The starting design is a helical minibinder of 93 residues, set against an SCP2 sterol-binding domain-containing protein from Myxococcia. Every structure and binding outcome described here is predicted by computation, not measured.

Target sequence: MVKTVQEAFDAMPAAFQPQEARGLTVAYQFEISGEGGGEWYVDVRDGALTVARGRHPKPDVVFRATAENYLGIATGRINNAMAAVTGKIKIEGSMLTAMKLQKIFKR

Starting binder sequence: SEEEEEEEDKFGALRELYEEFDEIIDDVLDYLFSDEDDGEPAEEYFEILIKKAEKLFDDNVDKATDDQAKIMKKALKRFIKLLKKIKEELEEQ

In silico complex, binder last:
């Protein structure tokens, strides 16, 4: 059971779907505010996944959310469409590229 | 208002609408990642999705309180704006 933002990122490799990421080169930055927050990035490069704390030098998309909202989204307690249309997650960069995240990770 | 929304949705009308919107997003993801290049033109495809979102609103609003219906209408407008933004980006590729 995922209870912290760090645990949510730790779970991402198990959710990764390499078949959906074939030929894809993309970097996602996550800026999570509040208690338990911080900075993580997800780098997908020819089916190779990197999930790490810190800042990616050139992210294609930046996601911004509070830790509470991000945990809700990551665990499914917050509906994705609801989060997007109510501003619980803010997306900087290409919306198309942001949406690819939902295909390359389960859930 | 988001806390109010979550506490007041006893009939599930708002939750149901958001779940249906997520299904539309799943359709968009399939459209974007389709291996078939002879699909619908983006303009026609997204027009169908916008009409679907409007129908889903209509189908669910009868179960909502007046306050919930206002929230649902705002959510519909924002969702349509999201769909149009996705279409716009796709057309610029």
């Amino acid at each position: 059971m995922v209870k912290t933002v760090q645990e949510a990122f730790d779970a991402m490799p198990a959710a990764f779907q390499p078949q959906e990421a074939r030929g894809l080169t993309v970097a996602y930055q996550f800026e999570i505010s509040g208690e338990g927050g911080g900075e993580w990035y997800v780098d997908v490069r020819d089916g190779a996944l990197t999930v790490a704390r810190g800042r990616h030098p050139k992210p294609d998309v930046v996601f911004r959310a509070t830790a509470e909202n991000y945990l809700g989204i990551a665990t499914g307690r917050i509906n994705n469409a609801m989060a997007a249309v109510t501003g619980k997650i803010k997306i900087e960069g290409s919306m198309l590229t942001a949406m690819k995240l939902q295909k390359i990770f389960k859930r | 208002s988001e806390e109010e929304e979550e506490e007041e949705d006893k009939f599930g009308a708002l939750r149901e609408l958001y779940e249906e919107f997520d299904e539309i997003i799943d359709d968009v993801l399939d459209y974007l990642f389709s291996d078939e290049d002879d699909g619908e033109p983006a303009e026609e495809y997204f027009e169908i999705l916008i009409k679907k979102a409007e129908k889903l609103f209509d189908d669910n609003v009868d179960k909502a309180t007046d306050d919930q219906a206002k929230i649902m209408k705002k959510a519909l407008k924002r969702f349509i704006k999201l769909l149009k933004k996705i279409k716009e980006e796709l057309e610029e590729q």

The binder's first and third helices lie against a mostly helical surface, covering two stretches of the target. One runs from Asn79 to Val85, and the other runs from Ser94 to Lys103 and includes the hydrophobic Met95, Leu96 and Met99. Each variant is made from, and compared with, the best design so far, called the template.

## Variant 1

Binder Glu2 has no steady target contact, while Glu89 in the third helix hydrogen-bonds to target Ser94 and the backbone of Met95 and Leu96. Is p.Glu2Ser + p.Glu89Leu likely to strengthen binding?

No, it is predicted to weaken it greatly, and no reliable bound arrangement emerges. Leucine's side chain cannot make those hydrogen bonds, a plausible cause, though the two substitutions are not separated.

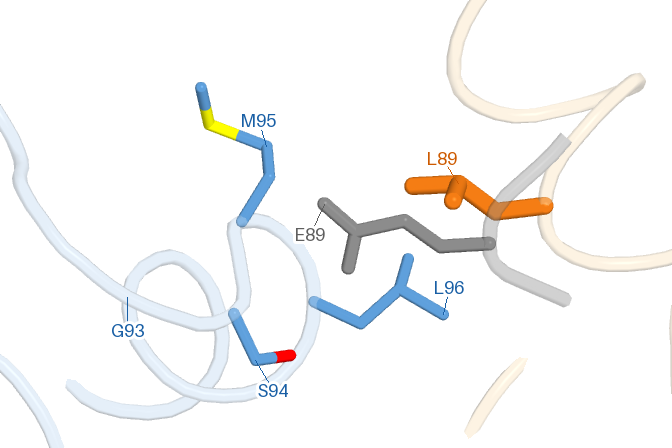
The p.Glu89Leu site, with the old side chain gray, the new one orange, and target Gly93, Ser94, Met95 and Leu96 blue. Dashes in these pictures mark polar contacts in a single prediction; the discussion ignores those that don't recur across predictions.

## Variant 2

Leu82, in the binder's third helix, rests on target Met95. Which better describes the p.Leu82Ile variant: a stronger binder than the template, or a weaker one?

Neither; it is predicted to bind equivalently. Isoleucine keeps Met95 and adds target Ala84, while binder Ala75 meets target Val85. A similarly sized hydrophobic residue apparently serves as well, and the template stays.

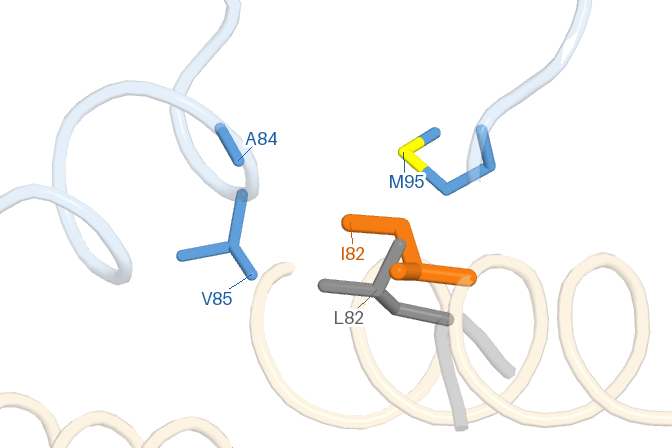
The p.Leu82Ile site beside target Ala84, Val85 and Met95.

## Variant 3

Binder Tyr18, in the first helix, has a backbone hydrogen bond with target Asn79 and touches Met82; Phe79, in the third, lies against target Val85. True or false: p.Tyr18Leu + p.Phe79Trp would outperform the template.

False, it is predicted to fall far short. Both packing contacts survive, but the hydrogen bond disappears. Either the lost aromatic ring at 18 or the added bulk at 79 could spoil the fit.

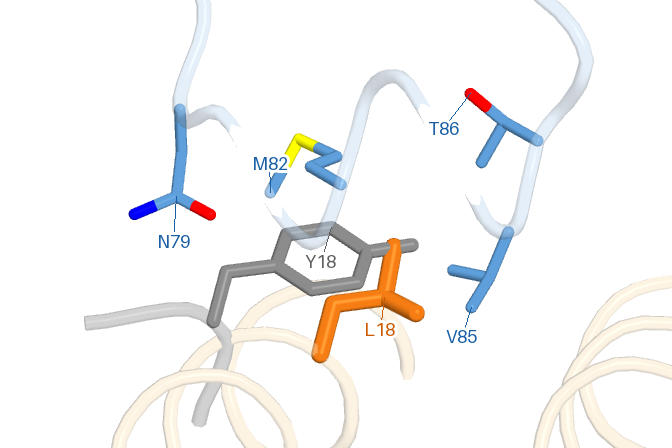
The p.Tyr18Leu site beside target Asn79, Met82, Val85 and Thr86.

## Variant 4

Asp22, in the binder's first helix, hydrogen-bonds to target Asn79 and the backbone of Asn80 and Ala81. What does p.Asp22Gln do to binding?

It leaves predicted binding about the same. Of those bonds, glutamine keeps only the one to Ala81, and binder Leu90 leaves target Leu96. The charge and full bonding network seem dispensable here.

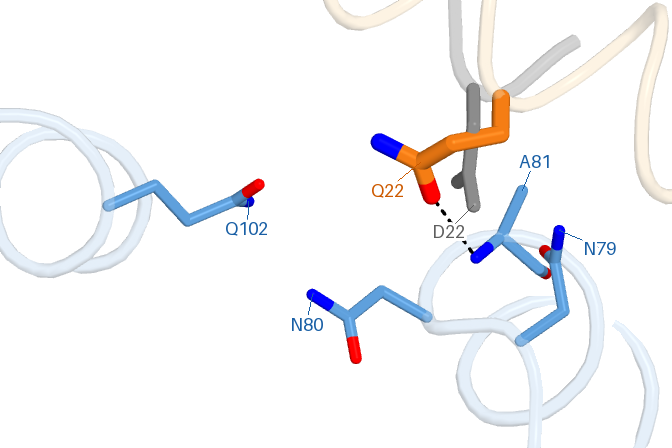
The p.Asp22Gln site beside target Asn79, Asn80, Ala81 and Gln102.

## Variant 5

The same aspartate, which also rests on target Ala81, becomes a similarly sized amide in p.Asp22Asn. Compared with the template, has binding improved?

No, modelled binding is on a par. Asparagine touches target Asn79 without hydrogen bonding, while binder Phe21 and Ile25 meet target Met82 and Ala81, respectively. That packing may offset the lost bonds. The template retains Asp22.

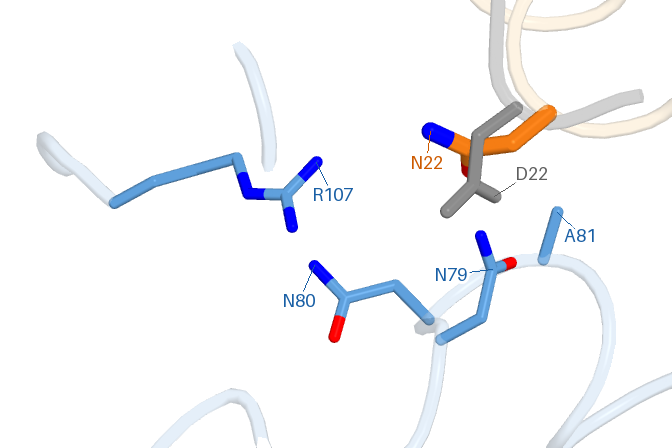
The p.Asp22Asn site beside target Asn79, Asn80, Ala81 and Arg107.

## Variant 6

Binder Asp22 and Glu89 hydrogen-bond to the target backbone around Ala81 and Met95, respectively. Is p.Asp22Glu + p.Glu89Lys likely to strengthen binding?

No, predicted binding is far weaker, and the binder cannot be placed with confidence. Position 22 has tolerated other changes, so suspicion falls on lysine, which cannot accept hydrogen bonds as glutamate does. Neither substitution is tested alone, however.

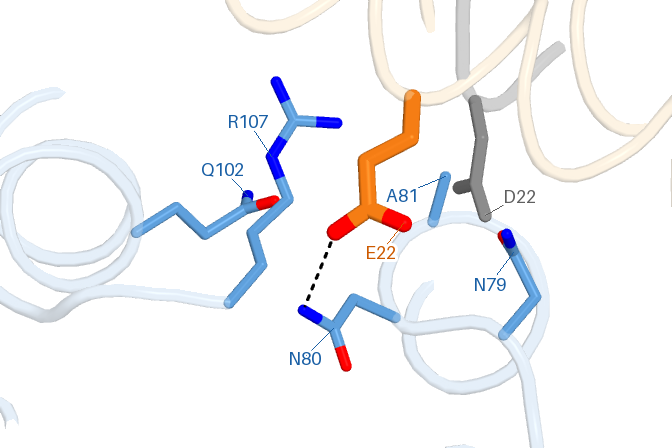
The p.Asp22Glu site beside target Asn79, Asn80, Ala81, Gln102 and Arg107.

## Variant 7

Leu29, in the binder's first helix, sits against target Met99 and Gln102. Does p.Leu29Phe make a stronger binder than the template, or a weaker one?

A stronger one, by prediction, and it becomes the template. Phenylalanine keeps both partners and reaches target Lys103, although binder Val28 loses Met99. The broad ring probably covers these long side chains better than leucine does.

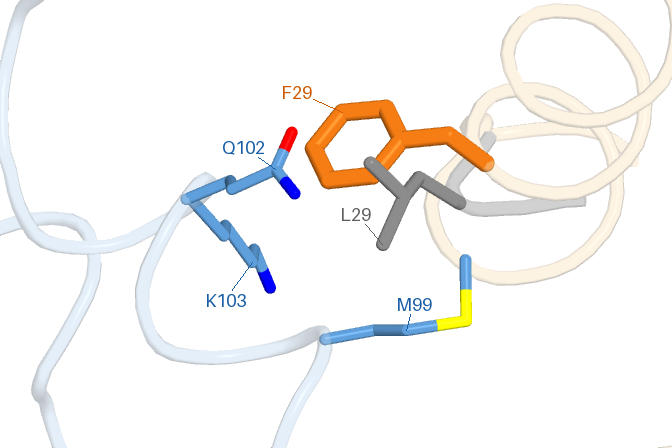
The p.Leu29Phe site beside target Met99, Gln102 and Lys103.

## Variant 8

In the binder's third helix, Phe79 rests on target Val85, and Leu90 now only grazes target Leu96. True or false: p.Phe79Gly + p.Leu90Ile would outperform the template.

False, it is expected to underperform by a wide margin. Isoleucine settles against Leu96, but glycine hardly reaches Val85. Binder Ala75 gains contact with that valine, while Arg78 loses its bond to the valine's backbone. Glycine removes the ring and tends to destabilize helices, making it the likelier, though unproven, cause.

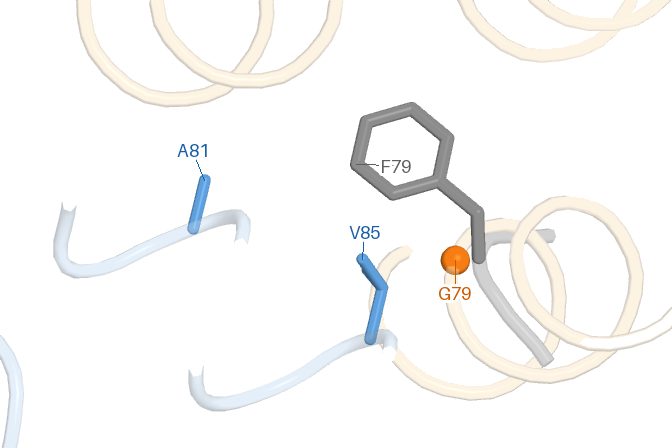
The p.Phe79Gly site beside target Ala81 and Val85.

## Variant 9

Lys63, in the binder's second helix, makes no lasting contact with the target. How does p.Lys63Gly affect binding?

It impairs predicted binding. Glycine is equally out of contact, and binder Glu8 gains a salt bridge to target Lys88, so the contacts do not explain the decline. Glycine may loosen the supporting helix.

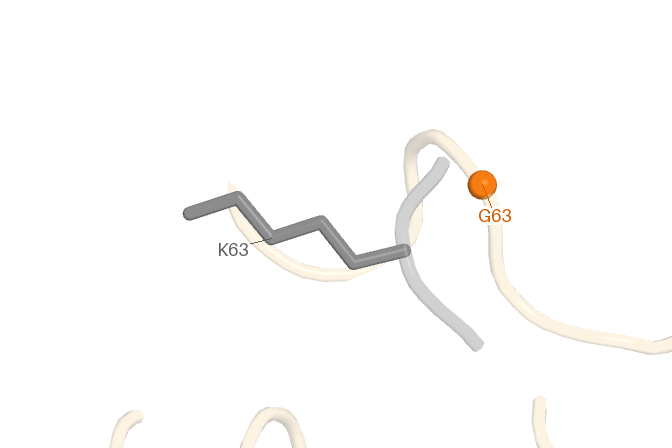
The p.Lys63Gly site, with the old binder laid onto the new pose and no target residue close enough to draw.

## Variant 10

Glu5, early in the binder's first helix, has no consistent target partner. Does the p.Glu5Ala version bind better than the template?

No, computed binding is comparable, and the template stays. Alanine also has no partner, though binder Phe21 meets target Met82. A helix-friendly replacement outside the interface probably disturbs little.

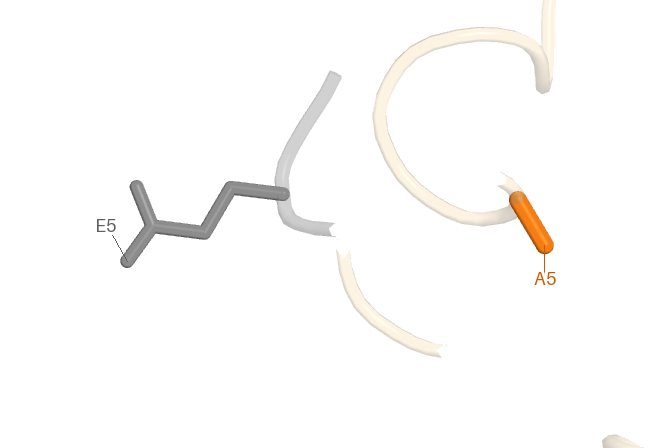
The p.Glu5Ala site, with the old binder overlaid on the new pose and no target residue near enough to show.

## Variant 11

Arg78, in the binder's third helix, lies on target Val85 and hydrogen-bonds to its backbone, while Leu82 touches target Met95. Is p.Arg78Leu + p.Leu82Glu likely to strengthen binding?

No, a large loss is predicted. Leu78 keeps only the packing, and Glu82 scarcely reaches Met95. Binder Lys85 also loses Met95, and Asp22 its bond to target Asn79. A charge beside hydrophobic methionine is plausibly costly, though either substitution may contribute.

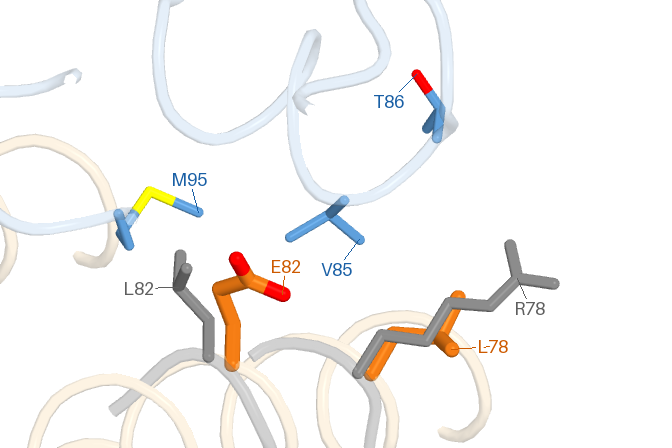
The p.Arg78Leu + p.Leu82Glu sites beside target Val85, Thr86 and Met95.

## Variant 12

Binder Phe29 spans target Met99, Gln102 and Lys103. Which better describes p.Phe29Ala: stronger than the template, or weaker?

Weaker, according to the prediction. Alanine only brushes Met99 and Lys103. Binder Val28 regains Met99, while Lys85 loses target Met95. A methyl group seems too small to cover this patch.

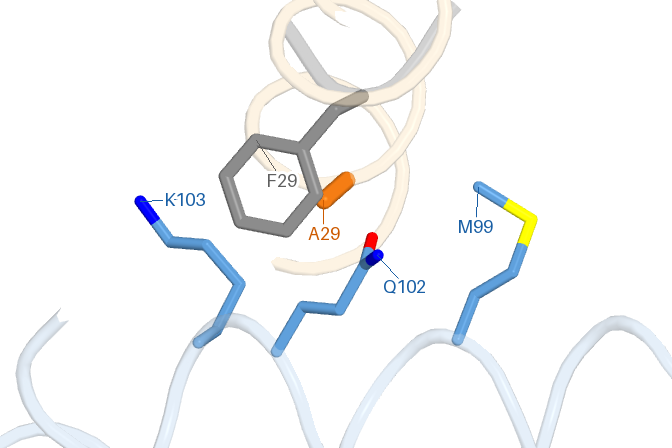
The p.Phe29Ala site beside target Met99, Gln102 and Lys103.

## Variant 13

In the binder's first helix, Glu8 has no steady target contact, while Phe29 covers that same patch. True or false: p.Glu8Lys + p.Phe29Leu would outperform the template.

False, it is predicted to underperform. Lys8 finds no partner, and leucine keeps target Met99 and Gln102 but loses Lys103. Undoing the gain of variant 7 could account for this, although the charge reversal may also matter.

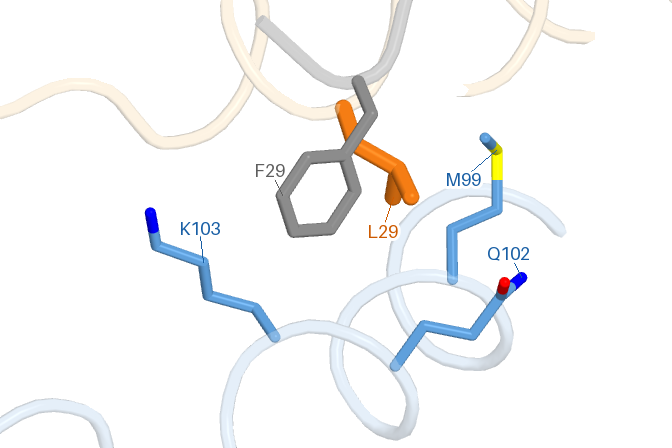
The p.Phe29Leu site beside target Met99, Gln102 and Lys103.

## Variant 14

Binder Arg78 both touches target Val85 and bonds to its backbone. What does p.Arg78Lys do to binding?

It leaves modelled binding essentially unchanged, and the template keeps arginine. Lysine retains the packing without the hydrogen bond. That bond therefore seems optional, which points toward Glu82 as the greater problem in variant 11.

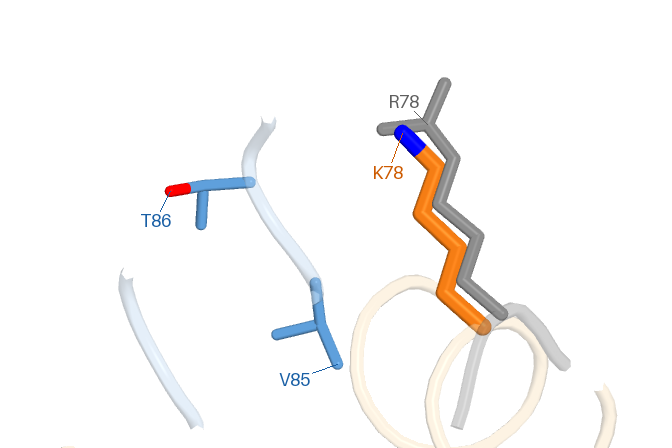
The p.Arg78Lys site beside target Val85 and Thr86.

## Variant 15

Binder Asp22 hydrogen-bonds along target Asn79 to Ala81, and Glu89 along target Ser94 to Leu96. Compared with the template, does p.Asp22Tyr + p.Glu89Asn improve binding?

No, predicted binding declines sharply. Tyr22 trades its bonds for contact with target Met82, which binder Phe21 also meets. Asn89 still bonds to Ser94 and the Met95 backbone, but loses the Leu96 backbone bond and its packing against Met95. Binder Arg78 loses its bond to target Val85 too. A bulky residue at 22, a shorter neutral one at 89, or both could be responsible.

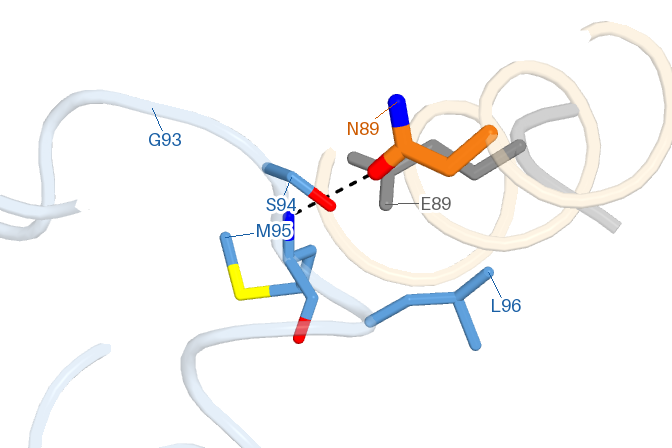
The p.Glu89Asn site beside target Gly93, Ser94, Met95 and Leu96.

## Variant 16

Binder Glu19, in the first helix, just brushes target Asn79, and Lys85, in the third, leans on target Met95. Is p.Glu19Asp + p.Lys85Arg likely to strengthen binding?

Yes, stronger binding is predicted, and both substitutions enter the template. Asp19 hydrogen-bonds to Asn79 as binder Asp22 gives up that bond. Arg85 keeps Met95 and bonds to the backbone of target Gly93, while binder Ala75 meets target Val85. Both charges are preserved, so better geometry against the target's loops probably helps, but neither substitution can be credited alone.

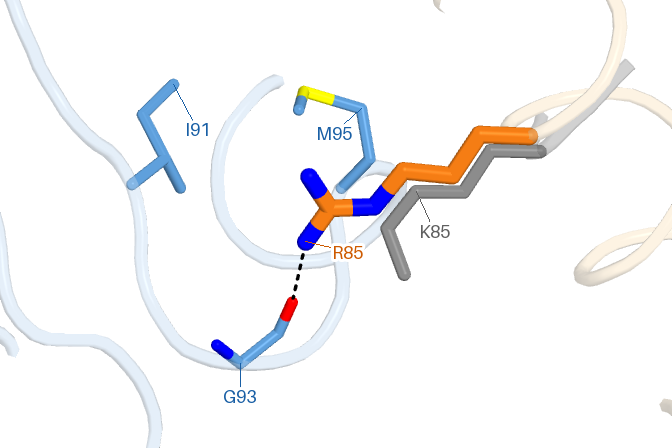
The p.Lys85Arg site beside target Ile91, Gly93 and Met95.

## Variant 17

Binder Tyr18 now lies against target Met82, Val85 and Thr86. Is the p.Tyr18Phe variant a stronger binder than the template, or a weaker one?

It is predicted to be weaker. Phenylalanine keeps only Met82, binder Asp22 loses its bond to the target Asn80 backbone, and binder Ala75 leaves Val85. Tyrosine's hydroxyl may help seat this region, even without a hydrogen bond of its own to the target.

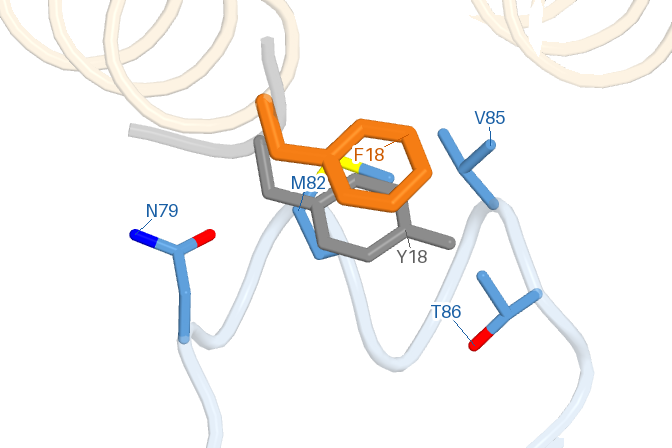
The p.Tyr18Phe site beside target Asn79, Met82, Val85 and Thr86.

## The resulting design

The best design is variant 16, carrying p.Glu19Asp + p.Leu29Phe + p.Lys85Arg. It is predicted to bind far better than the starting design, and its interface is modelled with confidence.

Final binder sequence: SEEEEEEEDKFGALRELYDEFDEIIDDVFDYLFSDEDDGEPAEEYFEILIKKAEKLFDDNVDKATDDQAKIMKKALKRFIKLLKRIKEELEEQ

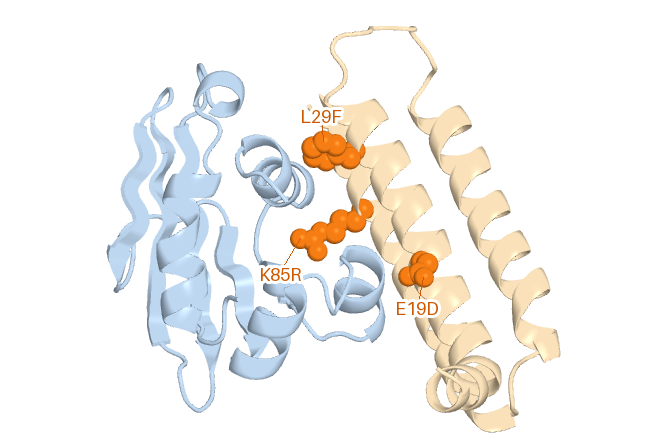
The whole final complex, with the target pale blue, the binder pale orange, and side chains that differ from the start as orange spheres.

## What this target wants

The predictions favor broad hydrophobic packing bordered by hydrogen bonds to the target's loops. On the binder's first helix, the clearest preferences are phenylalanine at 29, reaching target Gln102 and Lys103, and tyrosine at 18, against target Met82, Val85 and Thr86. Binder Leu32, Phe33 and Ile86 cover the target's Met95, Leu96 and Met99 patch, though no variant tests them. Binder Phe79 rests on target Val85, and either leucine or isoleucine at 82 suits target Met95.

Among the binder's polar residues, the predictions favor Asp19 and Arg85 together, bonding to target Asn79 and Gly93. Glu89 appears worth keeping against target Ser94 to Leu96: every variant replacing it fares far worse, although each carries a second substitution. There is more freedom at 22, which accepts asparagine or glutamine, and at 78, which accepts lysine.

The predictions argue against shrinking binder residue 29, removing the hydroxyl at 18, or placing glycine at 63, even though it lies outside the interface. Less directly, paired substitutions warn against glycine at 79 and a negative charge at 82.